# A nanobody against ribonuclease P protein, variant by variant

Our target was the ribonuclease P protein component from a Thermotogaceae bacterium.

Target sequence: MKKHAFPKTQRLSKDSEFVQVLRRGKSIETPYFVLLYLENPYGNDRIGISVKKKFGNAVKRNRLKRWVREVFRTRGRRGKETGGAHFDMIILPRKKLSSRFEEMTFGEIAKPILECFEKVDRIARARDDAAHPILSE

Starting nanobody, numbered sequentially along its chain: QVQLQESGGGLVQAGGSLRLSCAASGSISTDPTRTWYRQAPGKQREWVATMVDLGITVYASSVEGRFTLSRDNAKNTVYLQMNSLKPEDTAVYYCNLYQLGRDYWGQGTQVTVSS

The two are predicted to dock like this:
Amino acid sequence: MKKHAFPKTQRLSKDSEFVQVLRRGKSIETPYFVLLYLENPYGNDRIGISVKKKFGNAVKRNRLKRWVREVFRTRGRRGKETGGAHFDMIILPRKKLSSRFEEMTFGEIAKPILECFEKVDRIARARDDAAHPILSE
Amino acid sequence: QVQLQESGGGLVQAGGSLRLSCAASGSISTDPTRTWYRQAPGKQREWVATMVDLGITVYASSVEGRFTLSRDNAKNTVYLQMNSLKPEDTAVYYCNLYQLGRDYWGQGTQVTVSS
Repeated sequence: MKKHAFPKTQRLSKDSEFVQVLRRGKSIETPYFVLLYLENPYGNDRIGISVKKKFGNAVKRNRLKRWVREVFRTRGRRGKETGGAHFDMIILPRKKLSSRFEEMTFGEIAKPILECFEKVDRIARARDDAAHPILSE
Repeated sequence: QVQLQESGGGLVQAGGSLRLSCAASGSISTDPTRTWYRQAPGKQREWVATMVDLGITVYASSVEGRFTLSRDNAKNTVYLQMNSLKPEDTAVYYCNLYQLGRDYWGQGTQVTVSS
């Protein structure tokens, strides 16, 4: 499935729903990122990005945000359906990334960003299997 | 069961500083999520800052750069250091602890910033 835009319905802005992900979400830790996620009832995943001012100047911070959004938009998760769990997510860069970010290309950062999203997808599939066990005898 | 006790509120002149504390007691998990909200008279409750598990902090845009969350795990206490205070920061400040599917709230502490 192809994606050509980042619609507003896929954005998690800093509002009460963003705060609920911070407060109630579960976390996934990787070397460069923490991802918080919370199941939502809206039928699609949404992404918020929190980058502290001390990560770097506005150009550096906006570049990371654009790259996260690009990976989110193009991650190959699609449109297949109305089934399965969907999540509100917040991705936060760790200190290790801020010291290395200036020298990394998009390709070098896309992999760890995508890994975060793929971990959530694996968790979603495992929960779906547990919630709908196959009755066999 | 969890109980929260806020402290450190008071009256301060604009530009001044206060440090709020929120001590938790009872059955506290290893990494509960700790949050500060505030509510001024006649306004809706406003999120201020959250410390998620792993100790990572996130702030509302209105306070980022002026307020700092920290914690003392031995005392199950979080602190909100509030610097460069403005009259707009006047509110009752509430702490929240979230763990194991439940929210716990403190009673609030009054912060008044005079011009």

Nothing was measured in a lab: every structure and every outcome here is a computed prediction.

## T33W+D53V+Y98F

We begin with three substitutions. The binder's Thr33, in CDR1, lay against the target's Arg23 and hydrogen-bonded to its backbone. Asp53, in CDR2, hydrogen-bonded to the target's Ser27, and Tyr98, in CDR3, rested on Arg23 and Arg24.

In this variant, the predicted hold on the target was weaker, and we kept the starting design. No reliable pose emerged. Added bulk or lost polar groups might have been responsible, but we cannot single out a substitution.

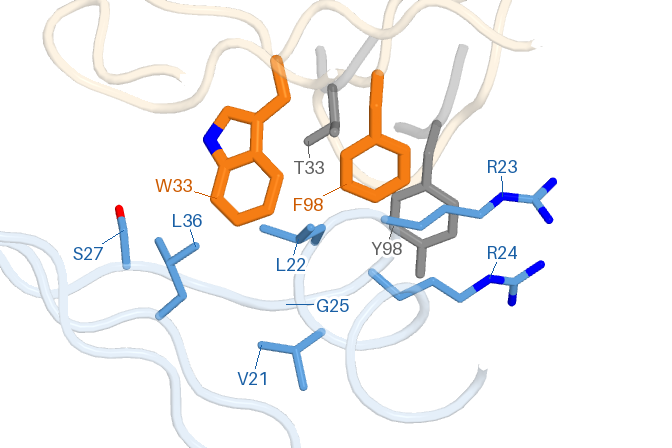
T33W and Y98F near the target's Arg23 and Arg24, with old side chains in gray, new ones in orange and target residues in blue. Only one of the repeated predictions is pictured each time, with dashes for its possible hydrogen bonds; the text goes by what most predictions agree on, which may be fewer bonds.

## L54V

The binder's Leu54, in CDR2, sat against Glu29 and Val34 on the target's strands.

The predicted consequence of L54V was strengthened binding, and this became the best design so far. Valine kept both neighbors. Elsewhere, the binder's framework Tyr37 gained a hydrogen bond to Arg23, while Thr33 lost its bond to that residue's backbone. Perhaps the shorter hydrophobic side chain let the binder settle more comfortably.

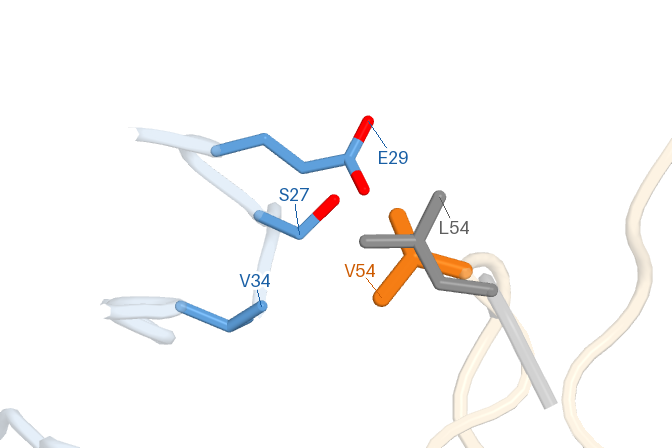
L54V beside the target's Ser27, Glu29 and Val34.

## D103S

Now to CDR3, where the binder's Asp103 formed salt bridges with Arg23 and Arg24 on a target helix.

With D103S, predicted binding went down sharply, and the substitution was dropped. The complex could not be modelled with confidence. Serine is short and neutral, so the likely cost was leaving the neighboring arginines without their negative partner.

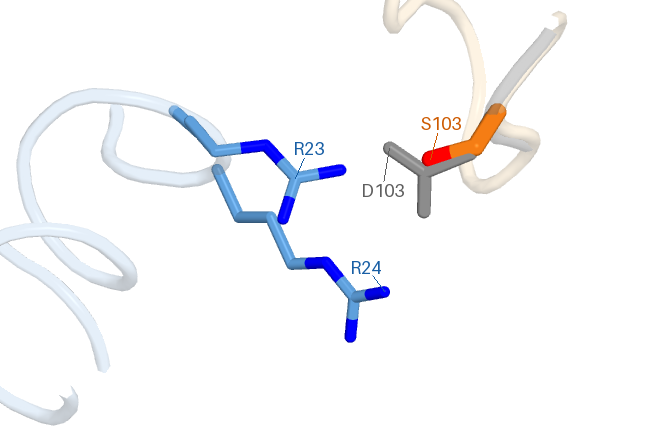
D103S overlaid on the earlier design's pose, with the target's Arg23 and Arg24.

## T35A

The binder's Thr35, in CDR1, only grazed the target's Arg23.

T35A came out as strongly affinity-lowering in the prediction and was set aside. Alanine made no lasting target contact, and the pose shifted. The binder's Trp47 picked up Asp15 and Phe18, and Tyr98 reached Arg23, but Tyr37 stopped packing against Arg23, Asp53 lost Ser27 and Val54 lost Glu29. Threonine may have been supporting the shape of the binding face.

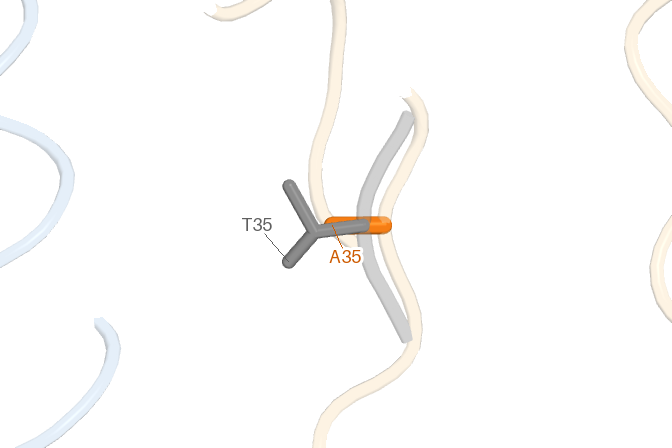
T35A with the old binder overlaid on the new pose, where no target residue is near enough to be drawn.

## T33V

In the best design so far, the binder's Thr33 simply leaned on the target's Arg23. Valine offered a similar shape without the hydroxyl.

The variant's modelled hold was weaker, so threonine stayed. Val33 still met Arg23, and Trp47 and Tyr98 gained contacts with the target's Asp15 and Arg23, respectively. However, Tyr37 came away from Arg23 and Asp53 lost its bond to Ser27. The hydroxyl may have helped position those groups indirectly.

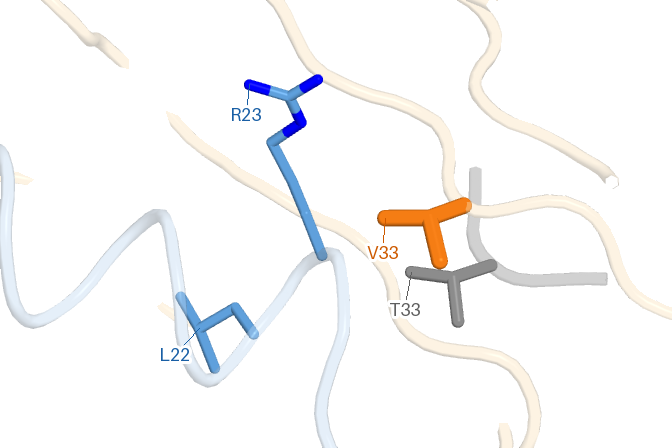
T33V next to the target's Leu22 and Arg23.

## N96D+Y98E+D103E

Here all three CDR3 positions received acidic side chains. The binder's Asn96 had hydrogen-bonded to the target's Arg23, Tyr98 had rested on Arg24, and Asp103 had paired with both.

The computed consequence was weakened binding, and none was retained. Yet all three formed salt bridges: Asp96 and Glu103 with Arg23, and Glu98 with both arginines, while still lying against Arg24. Position 103 did lose Arg24. Crowding like charges and stripping away their water may have cost more than the new pairings returned.

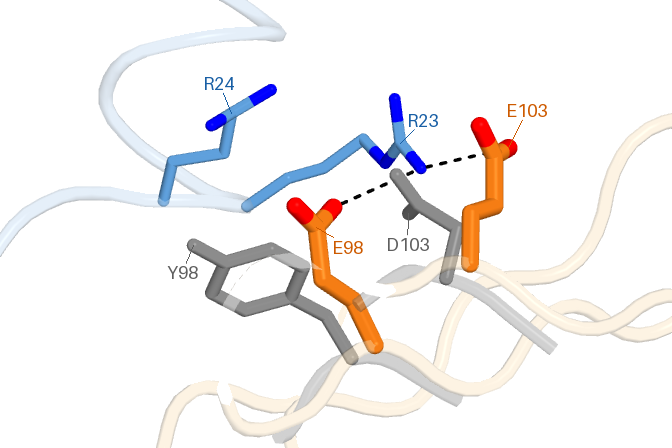
Y98E and D103E with the target's Arg23 and Arg24.

## T35N

We return to the binder's Thr35 and its faint contact with the target's Arg23, this time with asparagine.

Predicted binding fell steeply, and T35N was discarded. Asparagine actually made fuller contact with Arg23, so the contacts do not explain the loss. As with alanine, I would suspect a structural role for threonine, whose branched side chain suits a beta strand.

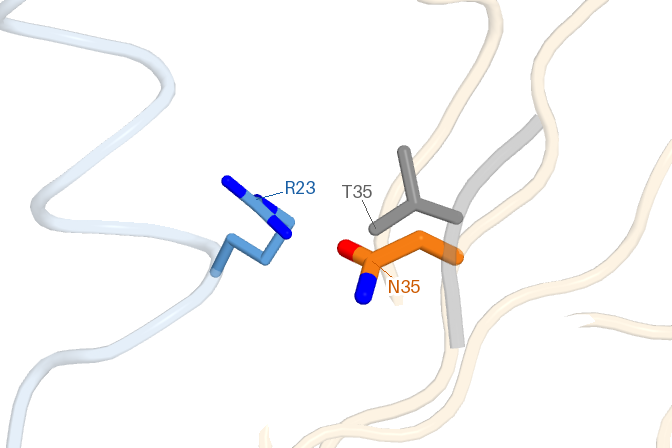
T35N beside the target's Arg23.

## T35R+N96Y+Y98V

These binder positions all faced the target's arginine pair: Thr35 brushed Arg23, Asn96 hydrogen-bonded to it, and Tyr98 lay against Arg24.

The variant was predicted to be strongly affinity-lowering and went no further. It gave no trustworthy pose. An arginine facing a positive patch could have been repelled, but Thr35 had proved sensitive to neutral replacements too, and the other substitutions may have contributed.

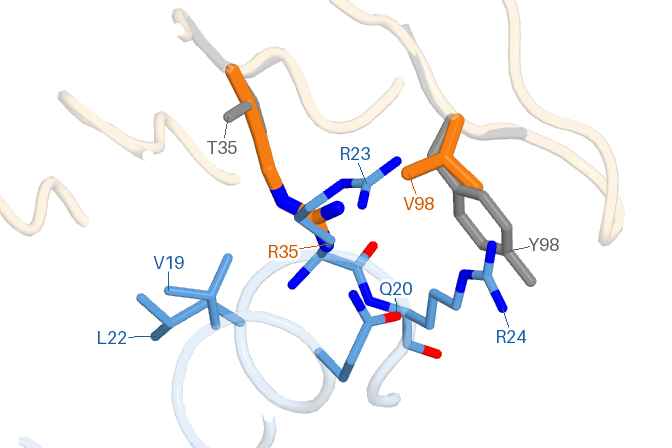
T35R and Y98V overlaid on the earlier design's pose, near the target's Leu22, Arg23 and Arg24.

## T33D+T50D+V54Q

The binder's Thr33 touched the target's Arg23. In CDR2, Thr50 sat on Leu22, and Val54 on Glu29 and Val34.

With these substitutions, the expected hold was far weaker, and we kept none of them. The binder's placement was uncertain. Putting a charge against Leu22 and an amide against Val34 plausibly spoiled hydrophobic contacts, although the effects cannot be separated.

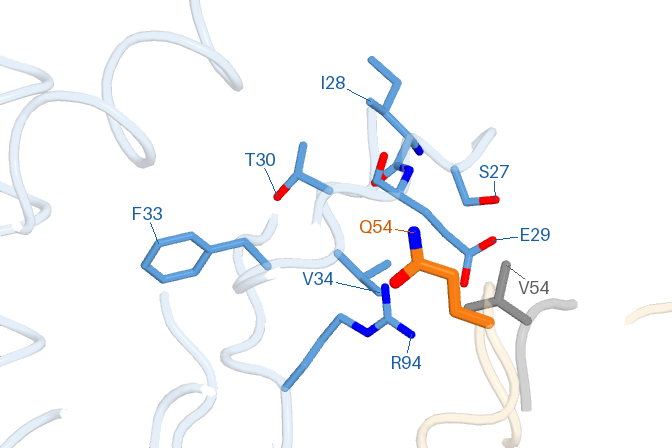
V54Q overlaid on the earlier design's pose, near the target's Glu29, Val34 and Arg94.

## V52S+T57I+Y98F

In CDR2, the binder's Val52 lightly touched the target's Leu22 and Leu36, while Thr57 made hydrogen bonds with Lys52 in a target loop, one involving backbone. Tyr98 rested on Arg24.

The predicted result was weakened binding, so the best design so far stood. Phe98 kept Arg24, but Ser52 only skimmed Leu22 and Ile57 only skimmed Lys52. Thr33 regained its bond to the Arg23 backbone, while Asp53 lost Ser27 and Val54 lost both partners. This suggests that CDR2 had loosened as a whole.

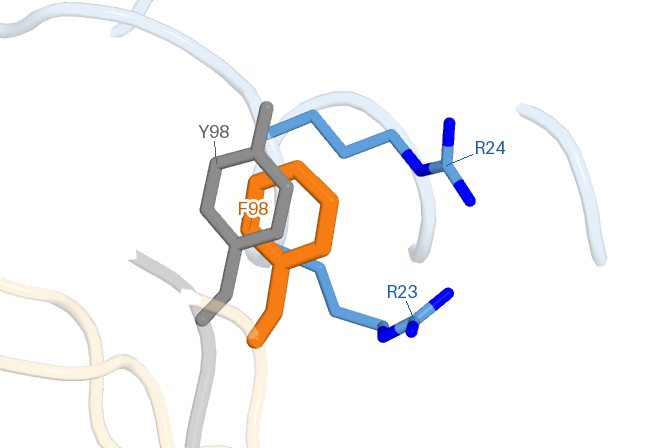
Y98F with the target's Arg23 and Arg24.

## T35S

At the binder's Thr35, just within reach of the target's Arg23, serine kept the hydroxyl and removed only a methyl group.

Computed binding dropped sharply, and threonine remained. There was no dependable pose to inspect. Since alanine, asparagine and serine all fared badly, polarity alone seemed insufficient, and threonine's particular shape probably mattered.

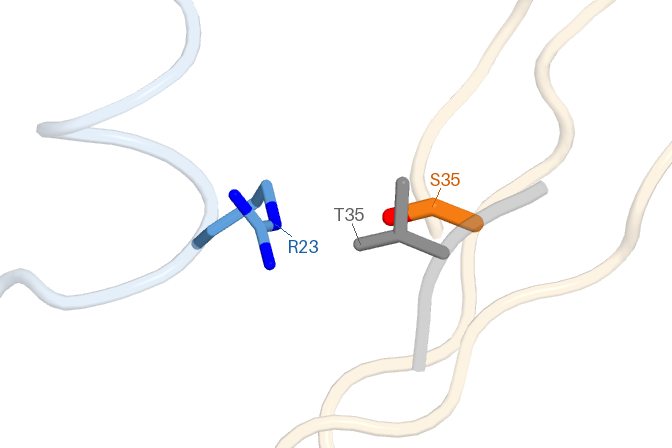
T35S near the target's Arg23.

## T50F

The binder's Thr50 lay against Leu22 on the target helix. Phenylalanine brought a much larger, hydrophobic side chain.

T50F was modelled as strongly affinity-lowering and was not kept. The ring reached both Leu22 and Arg23. Thr33 recovered its bond to the Arg23 backbone, and Tyr98 gained contact with Arg23 and a hydrogen bond to Arg24. But Tyr37 lost Arg23, and Asp103 lost its salt bridge to Arg24. The extra bulk probably pushed the arginines out of a better arrangement.

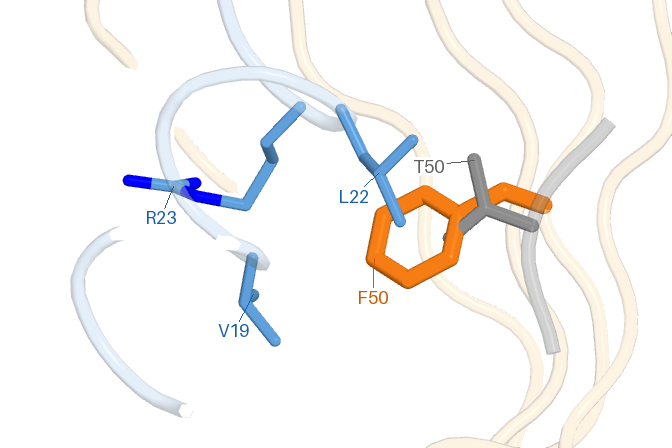
T50F with the target's Val19, Leu22 and Arg23.

## I56R+T57S+D103I

The binder's Ile56, in CDR2, covered the target's Val34, Thr57 hydrogen-bonded to Lys52, and Asp103 bridged Arg23 and Arg24.

This variant's predicted hold was much weaker, and it was left behind. No convincing pose was found. Removing the charge at 103 might have sufficed, given D103S, though an arginine against hydrophobic Val34 could also have hurt.

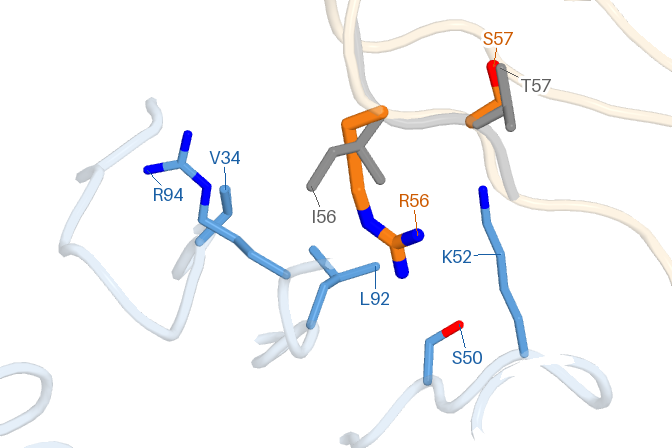
I56R and T57S overlaid on the earlier design's pose, near the target's Val34, Lys52, Leu92 and Arg94.

## T33V+T50S+D53I

Before these substitutions, the binder's Thr33 met the target's Arg23, Thr50 met Leu22, and Asp53 hydrogen-bonded to Ser27.

The modelled consequence was greatly weakened binding, and all three were dropped. Val33 kept Arg23, but Ser50 had no consistent partner and Ile53 merely brushed Ser27. Although Tyr98 gained Arg23, Tyr37 lost it, and Asp103 lost Arg24. T33V alone had cost less, so the changes at 50 or 53 probably added to the damage.

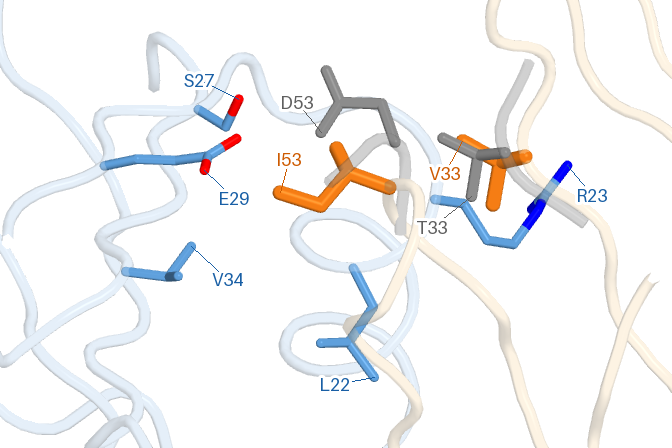
T33V and D53I with the target's Leu22, Arg23, Ser27 and Glu29.

## T50P

Here the binder's Thr50, the neighbor of the target's Leu22, became proline.

Predicted binding went down a long way, so we stayed with threonine. The pose was too uncertain to read. Proline restricts the backbone and lacks its amide hydrogen, so it may have distorted the strand leading into CDR2.

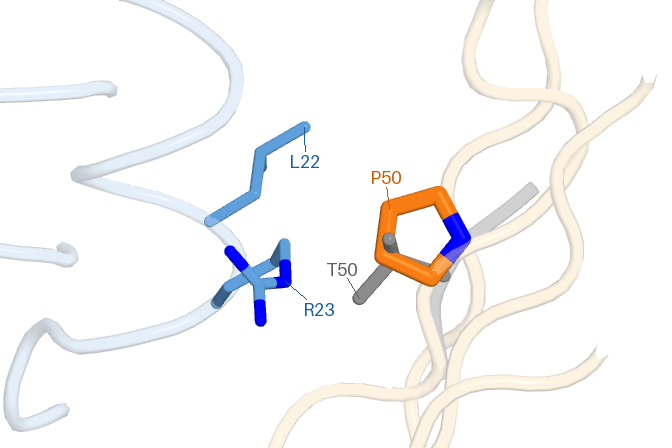
T50P near the target's Leu22 and Arg23.

## T30S+D31I+V52I

The binder's Thr30 and Asp31, in CDR1, had no persistent target contacts. Val52 only just reached the target's Leu22 and Leu36.

This variant was predicted to be affinity-enhancing and became the best design so far. Ser30 and Ile31 still had no regular partners, but Ile52 settled against Leu36, and Tyr98 added contact with Arg23. Isoleucine's extra carbon may have filled space over the target strand, though indirect help from CDR1 cannot be excluded.

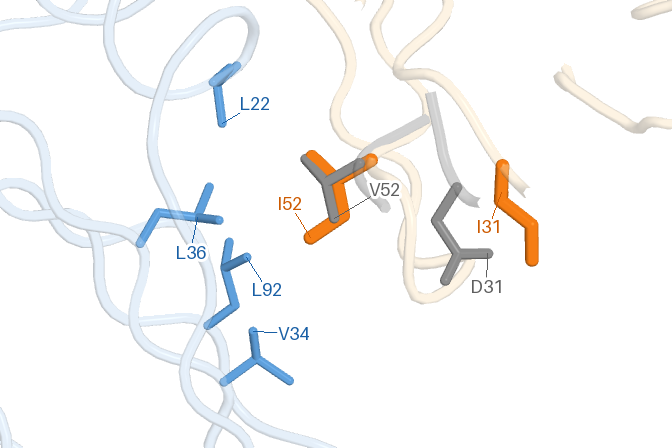
V52I and D31I, with the target's Leu22, Val34, Leu36 and Leu92.

## I52F+V54Y+V58M

These substitutions enlarged the binder's hydrophobic CDR2 side chains. Ile52 had rested on the target's Leu36, Val54 on Glu29 and Val34, and Val58 on Leu22.

The variant's computed hold was far weaker, and it was not adopted. No credible pose remained. Together, the larger groups may have overfilled a close-fitting surface, but we cannot say which mattered most.

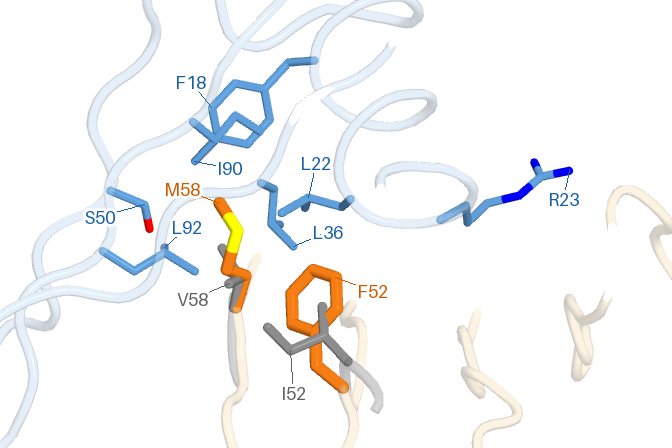
V58M and I52F overlaid on the earlier design's pose, near the target's Phe18, Leu22 and Leu36.

## What this target wants from a binder

The best design overall carried T30S+D31I+V52I+L54V. Its predicted binding was far better than the starting nanobody's, and its interface was modelled with confidence.

Final sequence: QVQLQESGGGLVQAGGSLRLSCAASGSISSIPTRTWYRQAPGKQREWVATMIDVGITVYASSVEGRFTLSRDNAKNTVYLQMNSLKPEDTAVYYCNLYQLGRDYWGQGTQVTVSS

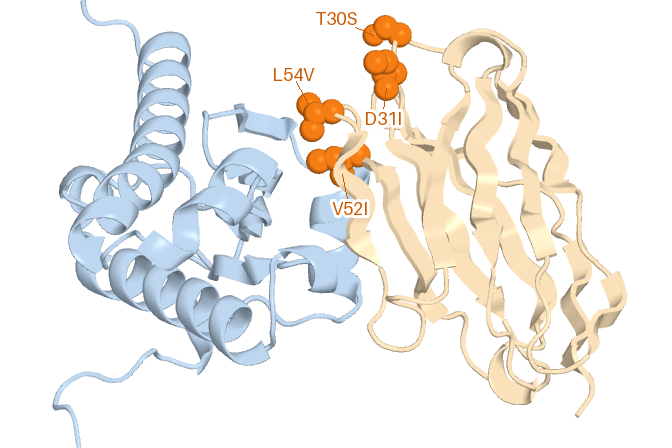
The final complex, with the target in pale blue, the binder in pale orange and side chains that differ from the start as orange spheres.

So what should you take away? Around the target's Arg23 and Arg24, the predictions favored a well-placed negative charge, the binder's Asp103, with Tyr37 hydrogen-bonding to Arg23, Tyr98 lying against both arginines, and threonines at 33 and 35.

Over the target's hydrophobic surface, they favored a close fit, mostly from branched side chains: the binder's Thr50 and Val58 on Leu22, Ile52 on Leu36, Val54 on Glu29 and Val34, and Ile56 on Val34 and Leu92. Framework Trp47 covered Val19 and Leu22. Polar partners completed the interface, with the binder's Asp53 bonding to Ser27, Thr57 to Lys52, and framework Glu64 to the backbone of Lys53. Several of these positions were never varied alone, and Tyr37, Trp47 and Glu64 were never varied at all.

The predictions argued against removing the charge at 103, crowding CDR3 with acids, replacing Thr33, Thr35 or Thr50, and loading the hydrophobic face with bulky or charged groups. Above all, they favored fit over added contacts, and even a residue that hardly touched the target could be hard to replace.